# Reading an antibody interface on a DUF2945 domain

Target, a DUF2945 domain-containing protein from Alphaproteobacteria: MAGHKYTVGETVQYTAGAYSRTRTSGSFQVVKLLPSEGDENLYRIKSEGEPYERVAKESQLDRPQ
Starting antibody, heavy chain (HC) and light chain (LC) variable domains: VH: QVQLQQSGAELSKPGASVKMSCKASGYSFTLYYIHWIKQRPGQGLEWIGYIRTSDGNTEYNQNFKDKATLTADKSSSTAYMELSSLTSEDSAVYYCARQRVGFDYWGQGTTLTVSS VL: DIQLTQSPSSLAVSAGDNVTMSCKSSQSVYNEDIEENMLAWYQQKPGQSPKLLIYWASDRDSGVPDRFTGSGSGTDFTLTISRVQVEDLAIYYCHQGGPPLTFGGGTKLEIK

A model of the two together, with the target as the first chain:
């Protein structure tokens, strides 16, 4: 498994998985790198508009363009 | 170093108002909500409400809607709580806390004593 | 509103004992958006602010000894402290993170 693609403090675009009931998406900040699970690197991410941090898979993240 | 530093102890009379502060340092103030929690002597913890520090949006426990007013000042990284129409039931320690995944940092508490 | 009922209200144990305490919620505390049980445990030692021990039912906060274990899901949650030490003298509170946020009444742990 390659190292984490994103770093702490980086702004990323998050898209919930296709099977998520909420379909949350938007701009988030990476706040912590988490150990990999299966074939994917994991992250803790936070938006100013949400009360909680989320766990995101690397495949759910993109760089903003 | 994340820190929440609360203002000092308050002694007030019934019917007055008091405003206490919670100064945050060591993290991005606008990224996380600040909550306020009441604890009467020898009693448990009671959630008062939160403020979304990025834009000032608030949510209150129904029991505190007419008692507490939460504000924040982004330029000083400080959250405030004002308590109005004080009674002896308001005598307590009041904590501010940062919500990250739970309340991972708490202030040291501000003791309010309301006496006639 | 979600009520949290903790039991027992107090217990006294000897250093080295294992202890278990319960937190039961009146409704599920599972958050489908973030896919976590929004249940936390706090320790409050005499004269101190509460300290986060466990979040999302079972995850230890940084620096919390592994003798503290959270478990459960849905409505039934447990905090276990193995090999209790003298410094574990505290009141333990559970907390649920859905609005309006609520705390349990606490379990007081004493060392006899």

## The site

Every structure and every binding effect described here was computed; none was measured. Residues were numbered sequentially along each chain.

The site combined strand residues (Q29, V31, R44, K46, R54, V55) with loop residues (Y19 to T22, T24, and S47 to E53). It was highly charged, with acids E48, E50 and E53 lying among the bases R21, R44, K46 and R54. G49, P51 and Y52 offered less polar surface.

In the starting model, the first HC loop covered K46 and the stretch from E48 to P51, while the third HC loop sat over P51 and E53. The LC reached R21, T22, T24, Y52, R54 and V55, mostly through its first loop. Each mutant below was compared with the parent sequence, meaning the best design at that point.

## The first loops of both chains

The first mutant changed L to F at position 31 and R to K at position 52, both in the HC. L31 made a backbone hydrogen bond to the target's K46 and packed against K46 and E48; R52 lay against G49. The pair was expected to weaken binding, so the parent sequence stayed as it was. The mutant's contacts could not be modelled reliably. One possible reason is that the bulkier F fitted poorly where L had sat.

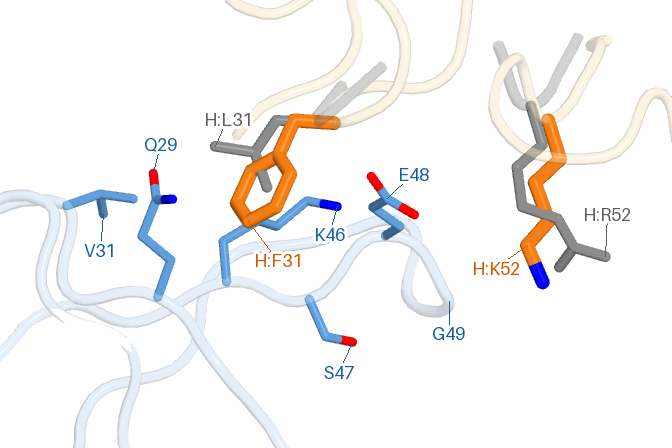
Close-up of L31F and R52K in the HC, near the target's K46, E48 and G49, with old side chains gray, new ones orange and target residues blue. Dashes in these pictures mark polar contacts in a single prediction; a bond that most other predictions lack is treated as absent in the text.

The next mutant joined L to G at HC position 31 with D to E at LC position 33. D33 was a busy residue: it hydrogen-bonded to the target's T22 and T24, formed a salt bridge and a backbone hydrogen bond with R54, and sat close to the like-charged E50. By prediction, the two mutations made the antibody bind the target far worse, and the parent sequence was kept. No dependable contacts emerged. G removed the whole side chain of L31, while E kept the charge of D33 but was longer, which may have suited this spot less well.

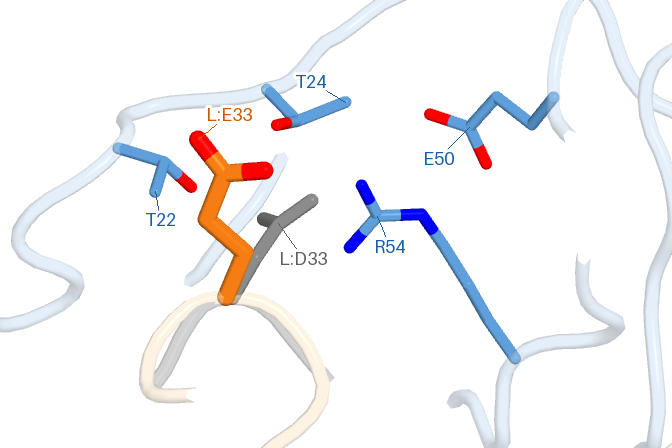
Close-up of D33E in the LC, laid onto the earlier design's pose, with the target's T22, T24, E50 and R54.

HC position 31 then changed from L to S, alongside Y to Q at LC position 55, where Y had hydrogen-bonded to and packed on the target's R44. After these mutations, the binder was predicted to bind much more loosely, and neither was carried forward. The new contacts were again unclear. Both mutations replaced a larger, greasier side chain with a smaller or more polar one, a plausible source of the loss.

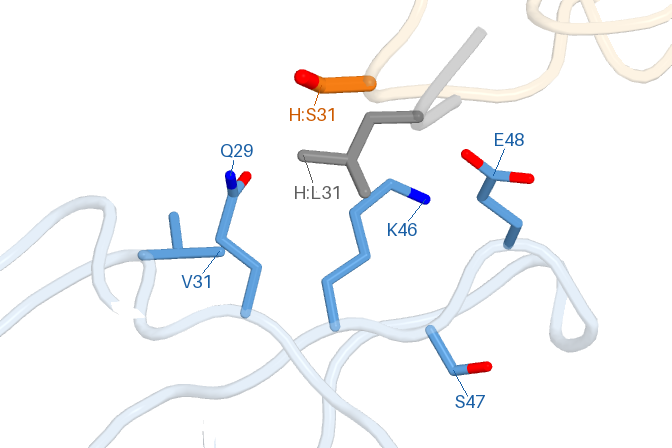
Close-up of L31S in the HC, with the target's K46, S47 and E48 among the residues drawn.

Next came Y to I at HC position 33 and I to K at LC position 34. The side chain of Y33 hydrogen-bonded to the backbone of the target's G49 and packed on G49, E50 and P51; I34 packed on Y52 and R54. One would expect this variant to bind the target far more weakly than the parent sequence, which remained in place. Its contacts were not resolved with confidence. I cannot make the side-chain hydrogen bond of Y, and K would have brought a positive charge towards R54.

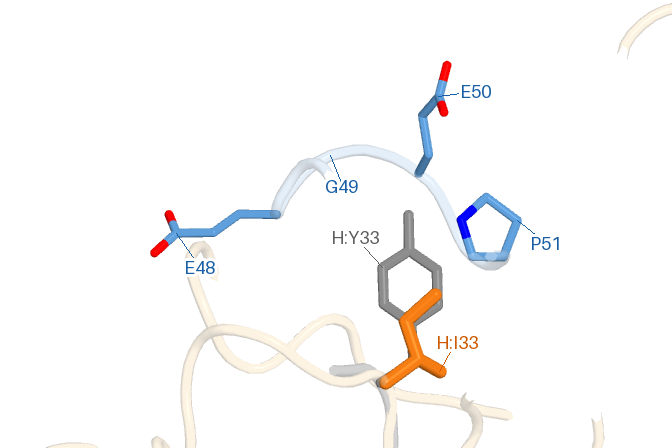
Close-up of Y33I in the HC, laid onto the earlier design's pose, with the target's E48, G49, E50 and P51.

Another mutant combined T to R at HC position 30, where T had hydrogen-bonded to the target's E48, with D to H at LC position 33. For this variant, the predicted strength of binding shrank, and the parent sequence stood. R30 did gain a salt bridge with E48, but H33 kept only its packing on T22. Losing the acid opposite R54 probably cost more than the new charge pair returned, though the two effects were not separated.

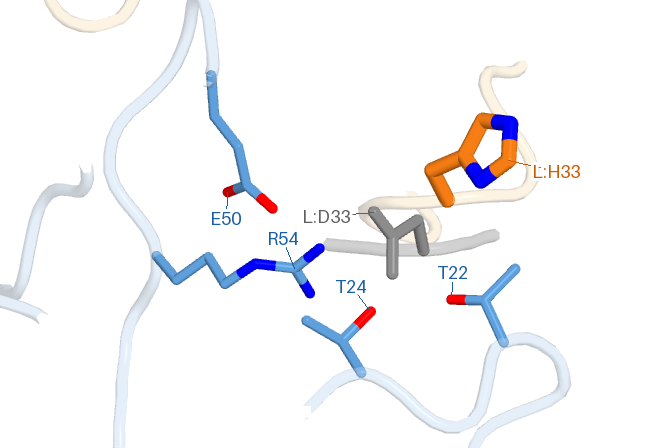
Close-up of D33H in the LC, with the target's T22, T24, E50 and R54.

## The third loops of both chains

Attention moved to R100 in the HC, changed to H, together with P to A at LC position 99. R100 paired backbone to backbone with the target's E53, and its side chain packed on E53 and formed a salt bridge with it. P99 had no steady contact. The pair was expected to weaken binding greatly, so both mutations were dropped. The model gave no reliable new contacts, and the old ones do not settle which change mattered.

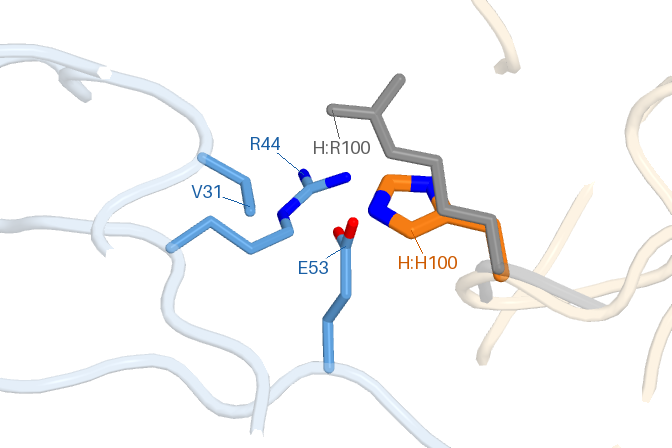
Close-up of R100H in the HC, laid onto the earlier design's pose, with the target's V31, R44 and E53.

Its neighbors followed: Q to S at position 99 and V to L at position 101, both in the HC. Q99 packed on the target's P51, and V101 on E53. The computed effect was to make the antibody bind the target far worse, and the parent sequence was retained. Where the new side chains settled was uncertain. S is shorter than Q and may have lost its reach to P51, but L101 could equally have contributed.

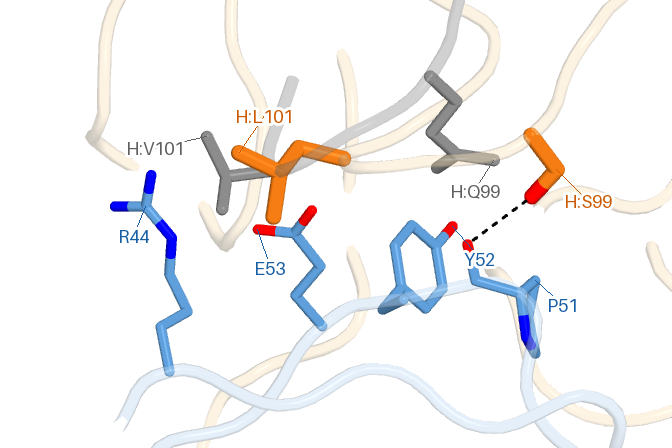
Close-up of Q99S and V101L in the HC, with the target's R44, P51, Y52 and E53.

Two LC mutations came next, E to Q at position 36 and G to H at position 97. E36 had no steady contact, while G97 made a backbone hydrogen bond to the target's Y52. After these mutations, the binder was predicted to bind more tightly, and both were carried into the parent sequence. The contacts do not explain this: Q36 still had no steady partner, H97 only grazed Y52, and D33 lost its backbone hydrogen bond to R54.

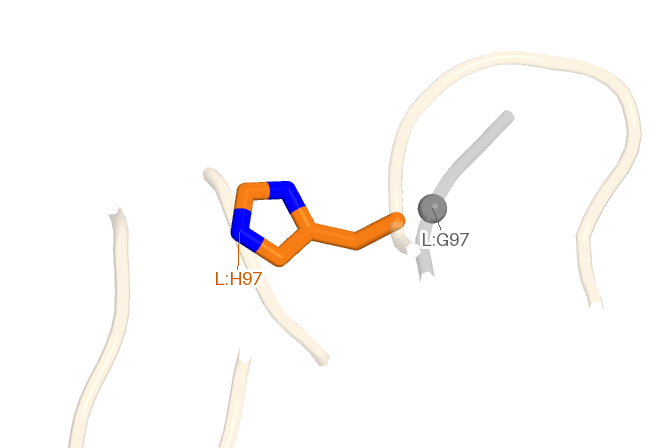
Close-up of G97H in the LC, where no target residue lay close enough to be drawn.

With that parent, R became Q at HC position 100 and W became L at LC position 56. R100 still paired with E53, but now also packed on the target's R44, a like charge. W56 packed on V55. One would expect this variant to bind the target more weakly than the parent sequence, which was left unchanged. Q100 kept the backbone pairing and its packing on E53, whereas L56 had no steady contact. The lost aromatic surface at position 56 was a likely contributor.

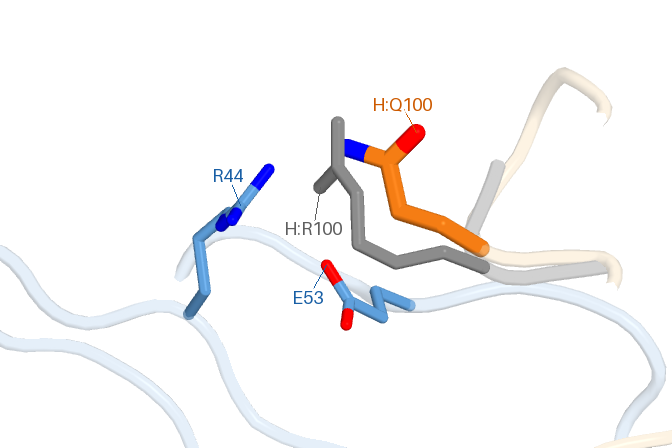
Close-up of R100Q in the HC, with the target's R44 and E53.

HC position 100 was then changed from R to M, along with L to Y at LC position 101, where L had no steady contact. For this variant, the predicted strength of binding grew, and both mutations joined the parent sequence. M100 kept the backbone pairing and the packing on E53 without the salt bridge, and Y101 lightly touched P51. W56 also came to pack on R44. M removed the like charge beside R44, but so had Q in a weaker mutant, so that alone may not explain the gain, and Y101 could share the credit.

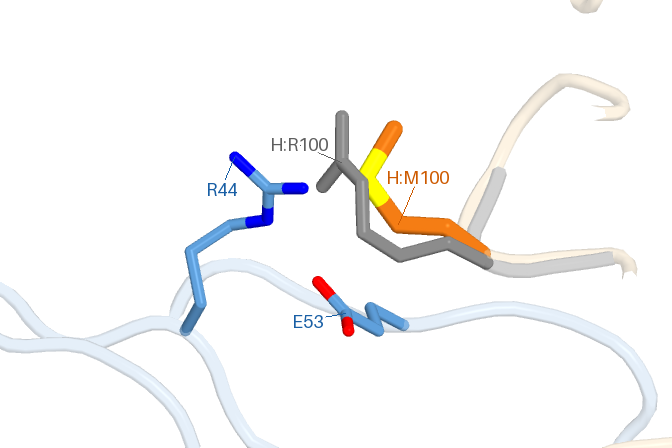
Close-up of R100M in the HC, with the target's R44 and E53.

The next mutant trimmed V to A at HC position 101, where V packed on the target's E53, and changed P to T at LC position 99, still without a steady contact. The pair was expected to improve binding and was carried forward. A101 only brushed Y52, and T99 gained nothing steady, while W56 moved its packing from R44 to E53. That shift is not enough to explain the gain or to divide it between the mutations.

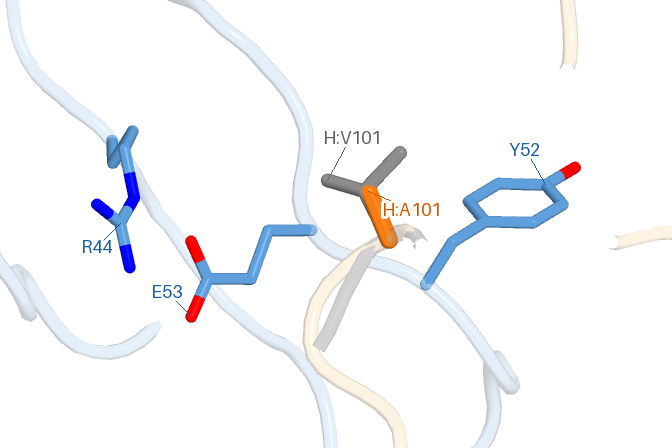
Close-up of V101A in the HC, with the target's R44, Y52 and E53.

## The charged LC loop and the HC tyrosines

Two adjacent LC acids were replaced together, E to H at position 32 and D to G at position 33. E32 packed on and formed a salt bridge with the target's R21; D33 held T22, T24 and R54. The prediction was that these mutations made the antibody bind the target worse, so the parent sequence kept both acids. H32 had no steady contact and G33 only skimmed R54. Losing two negative charges beside two arginines was the probable reason.

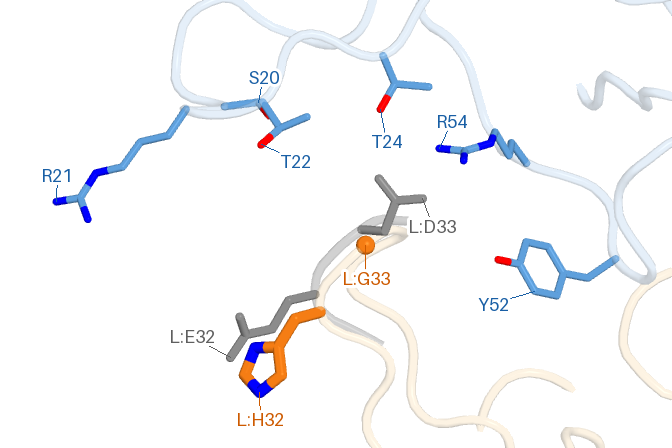
Close-up of E32H and D33G in the LC, with the target's R21, T22, T24 and R54 among the residues drawn.

Y then became E at HC position 32, and W became D at LC position 56. Y32 packed on the target's K46 and E53 and hydrogen-bonded to E53; W56 packed on E53 and V55. After these mutations, the binder was predicted to bind far more loosely, and neither was kept. The new contacts could not be placed with confidence. Both mutations swapped an aromatic ring for an acid near E53, where like charges would be expected to repel.

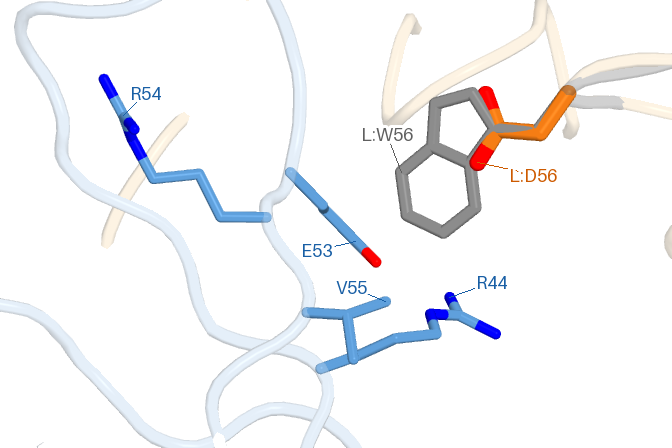
Close-up of W56D in the LC, laid onto the earlier design's pose, with the target's R44, E53, R54 and V55.

Y33 in the HC was changed again, this time to R, with D to L at LC position 33. One would expect the variant to bind the target far more weakly than the parent sequence, which did not change. R33 packed only on P51, and L33 scarcely met T22. Q99 also lost P51, and D104 in the HC came close to the like-charged E53. The aromatic contacts and the acid were lost together, so their costs cannot be separated.

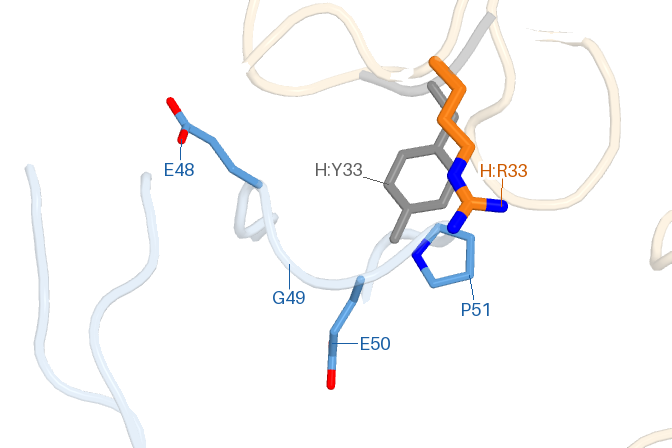
Close-up of Y33R in the HC, with the target's E48, G49, E50 and P51.

Y to I at HC position 33 then returned in the newer parent, now with I to V at LC position 34. For this variant, the predicted strength of binding shrank greatly, and the parent sequence was retained. V34 still packed on Y52 and R54, but I33 touched only P51, and Q99 lost its packing there. This pointed to the loss of Y33, with its ring and hydroxyl, as the likelier cause, though not proof of it.

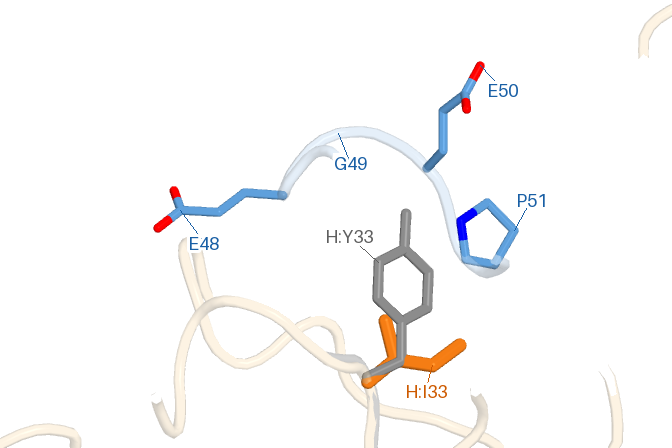
Close-up of Y33I in the HC, with the target's E48, G49, E50 and P51.

The last mutant paired Y to N at HC position 32 with Q to L at LC position 36, where Q had made only slight contact with the target's V55. The pair was expected to weaken binding severely, and it was not adopted. N32 kept just a faint contact with K46 and none with E53, while L36 touched V55 as lightly as before. Several neighbors gained contacts without rescuing the prediction. The loss of the large ring at position 32 was the likelier cause.

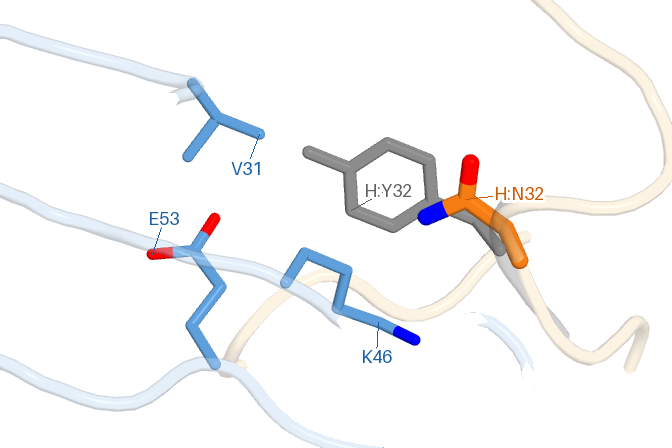
Close-up of Y32N in the HC, with the target's V31, K46 and E53.

## The finished interface

The best design was therefore the parent sequence after the V101A and P99T mutant. It carried R100M and V101A in the HC, and E36Q, G97H, P99T and L101Y in the LC. It was predicted to bind far better than the starting antibody.

Final antibody: VH: QVQLQQSGAELSKPGASVKMSCKASGYSFTLYYIHWIKQRPGQGLEWIGYIRTSDGNTEYNQNFKDKATLTADKSSSTAYMELSSLTSEDSAVYYCARQMAGFDYWGQGTTLTVSS VL: DIQLTQSPSSLAVSAGDNVTMSCKSSQSVYNEDIEQNMLAWYQQKPGQSPKLLIYWASDRDSGVPDRFTGSGSGTDFTLTISRVQVEDLAIYYCHQHGTPYTFGGGTKLEIK

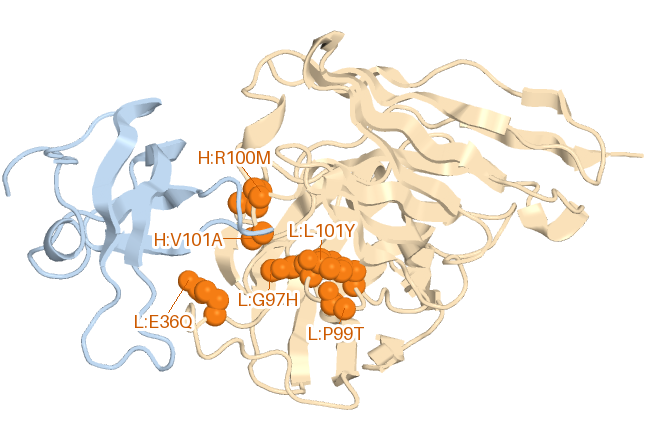
The whole final complex, with the target pale blue, the antibody pale orange, and side chains that differ from the start shown as orange spheres.

## What this target wants from a binder

The predictions favored aromatic side chains at three places: Y32 and Y33 in the HC, against K46, E53 and the stretch from G49 to P51, and W56 in the LC, against V55 and E53. Every replacement tried there weakened predicted binding, whether aliphatic, polar or charged, although each came with a second mutation. L31 in the HC was also best left alone, since F, G and S all appeared in weaker mutants.

The LC seemed to need acids facing the target's basic patch. D33 served T22, T24 and R54, and mutants with E, H, G or L in its place all fared worse, so both its charge and its short length may matter, though it was never changed alone. E32 probably helped by pairing with R21.

Around E53, HC position 100 did not need a positive charge. M appeared in a better mutant, H and Q in weaker ones, and the backbone pairing survived with both Q and M. Next to it, A at position 101 appeared in a better mutant than its V parent, while L appeared in a much weaker one. LC positions 36, 97, 99 and 101 accepted changes in improved mutants, but their individual shares remain unknown.

The predictions therefore advise against removing the aromatic rings, putting acids beside E53, or giving up the LC acids near R21 and R54. A new salt bridge, such as the one R30 made with E48, should not be expected to make up for losing D33.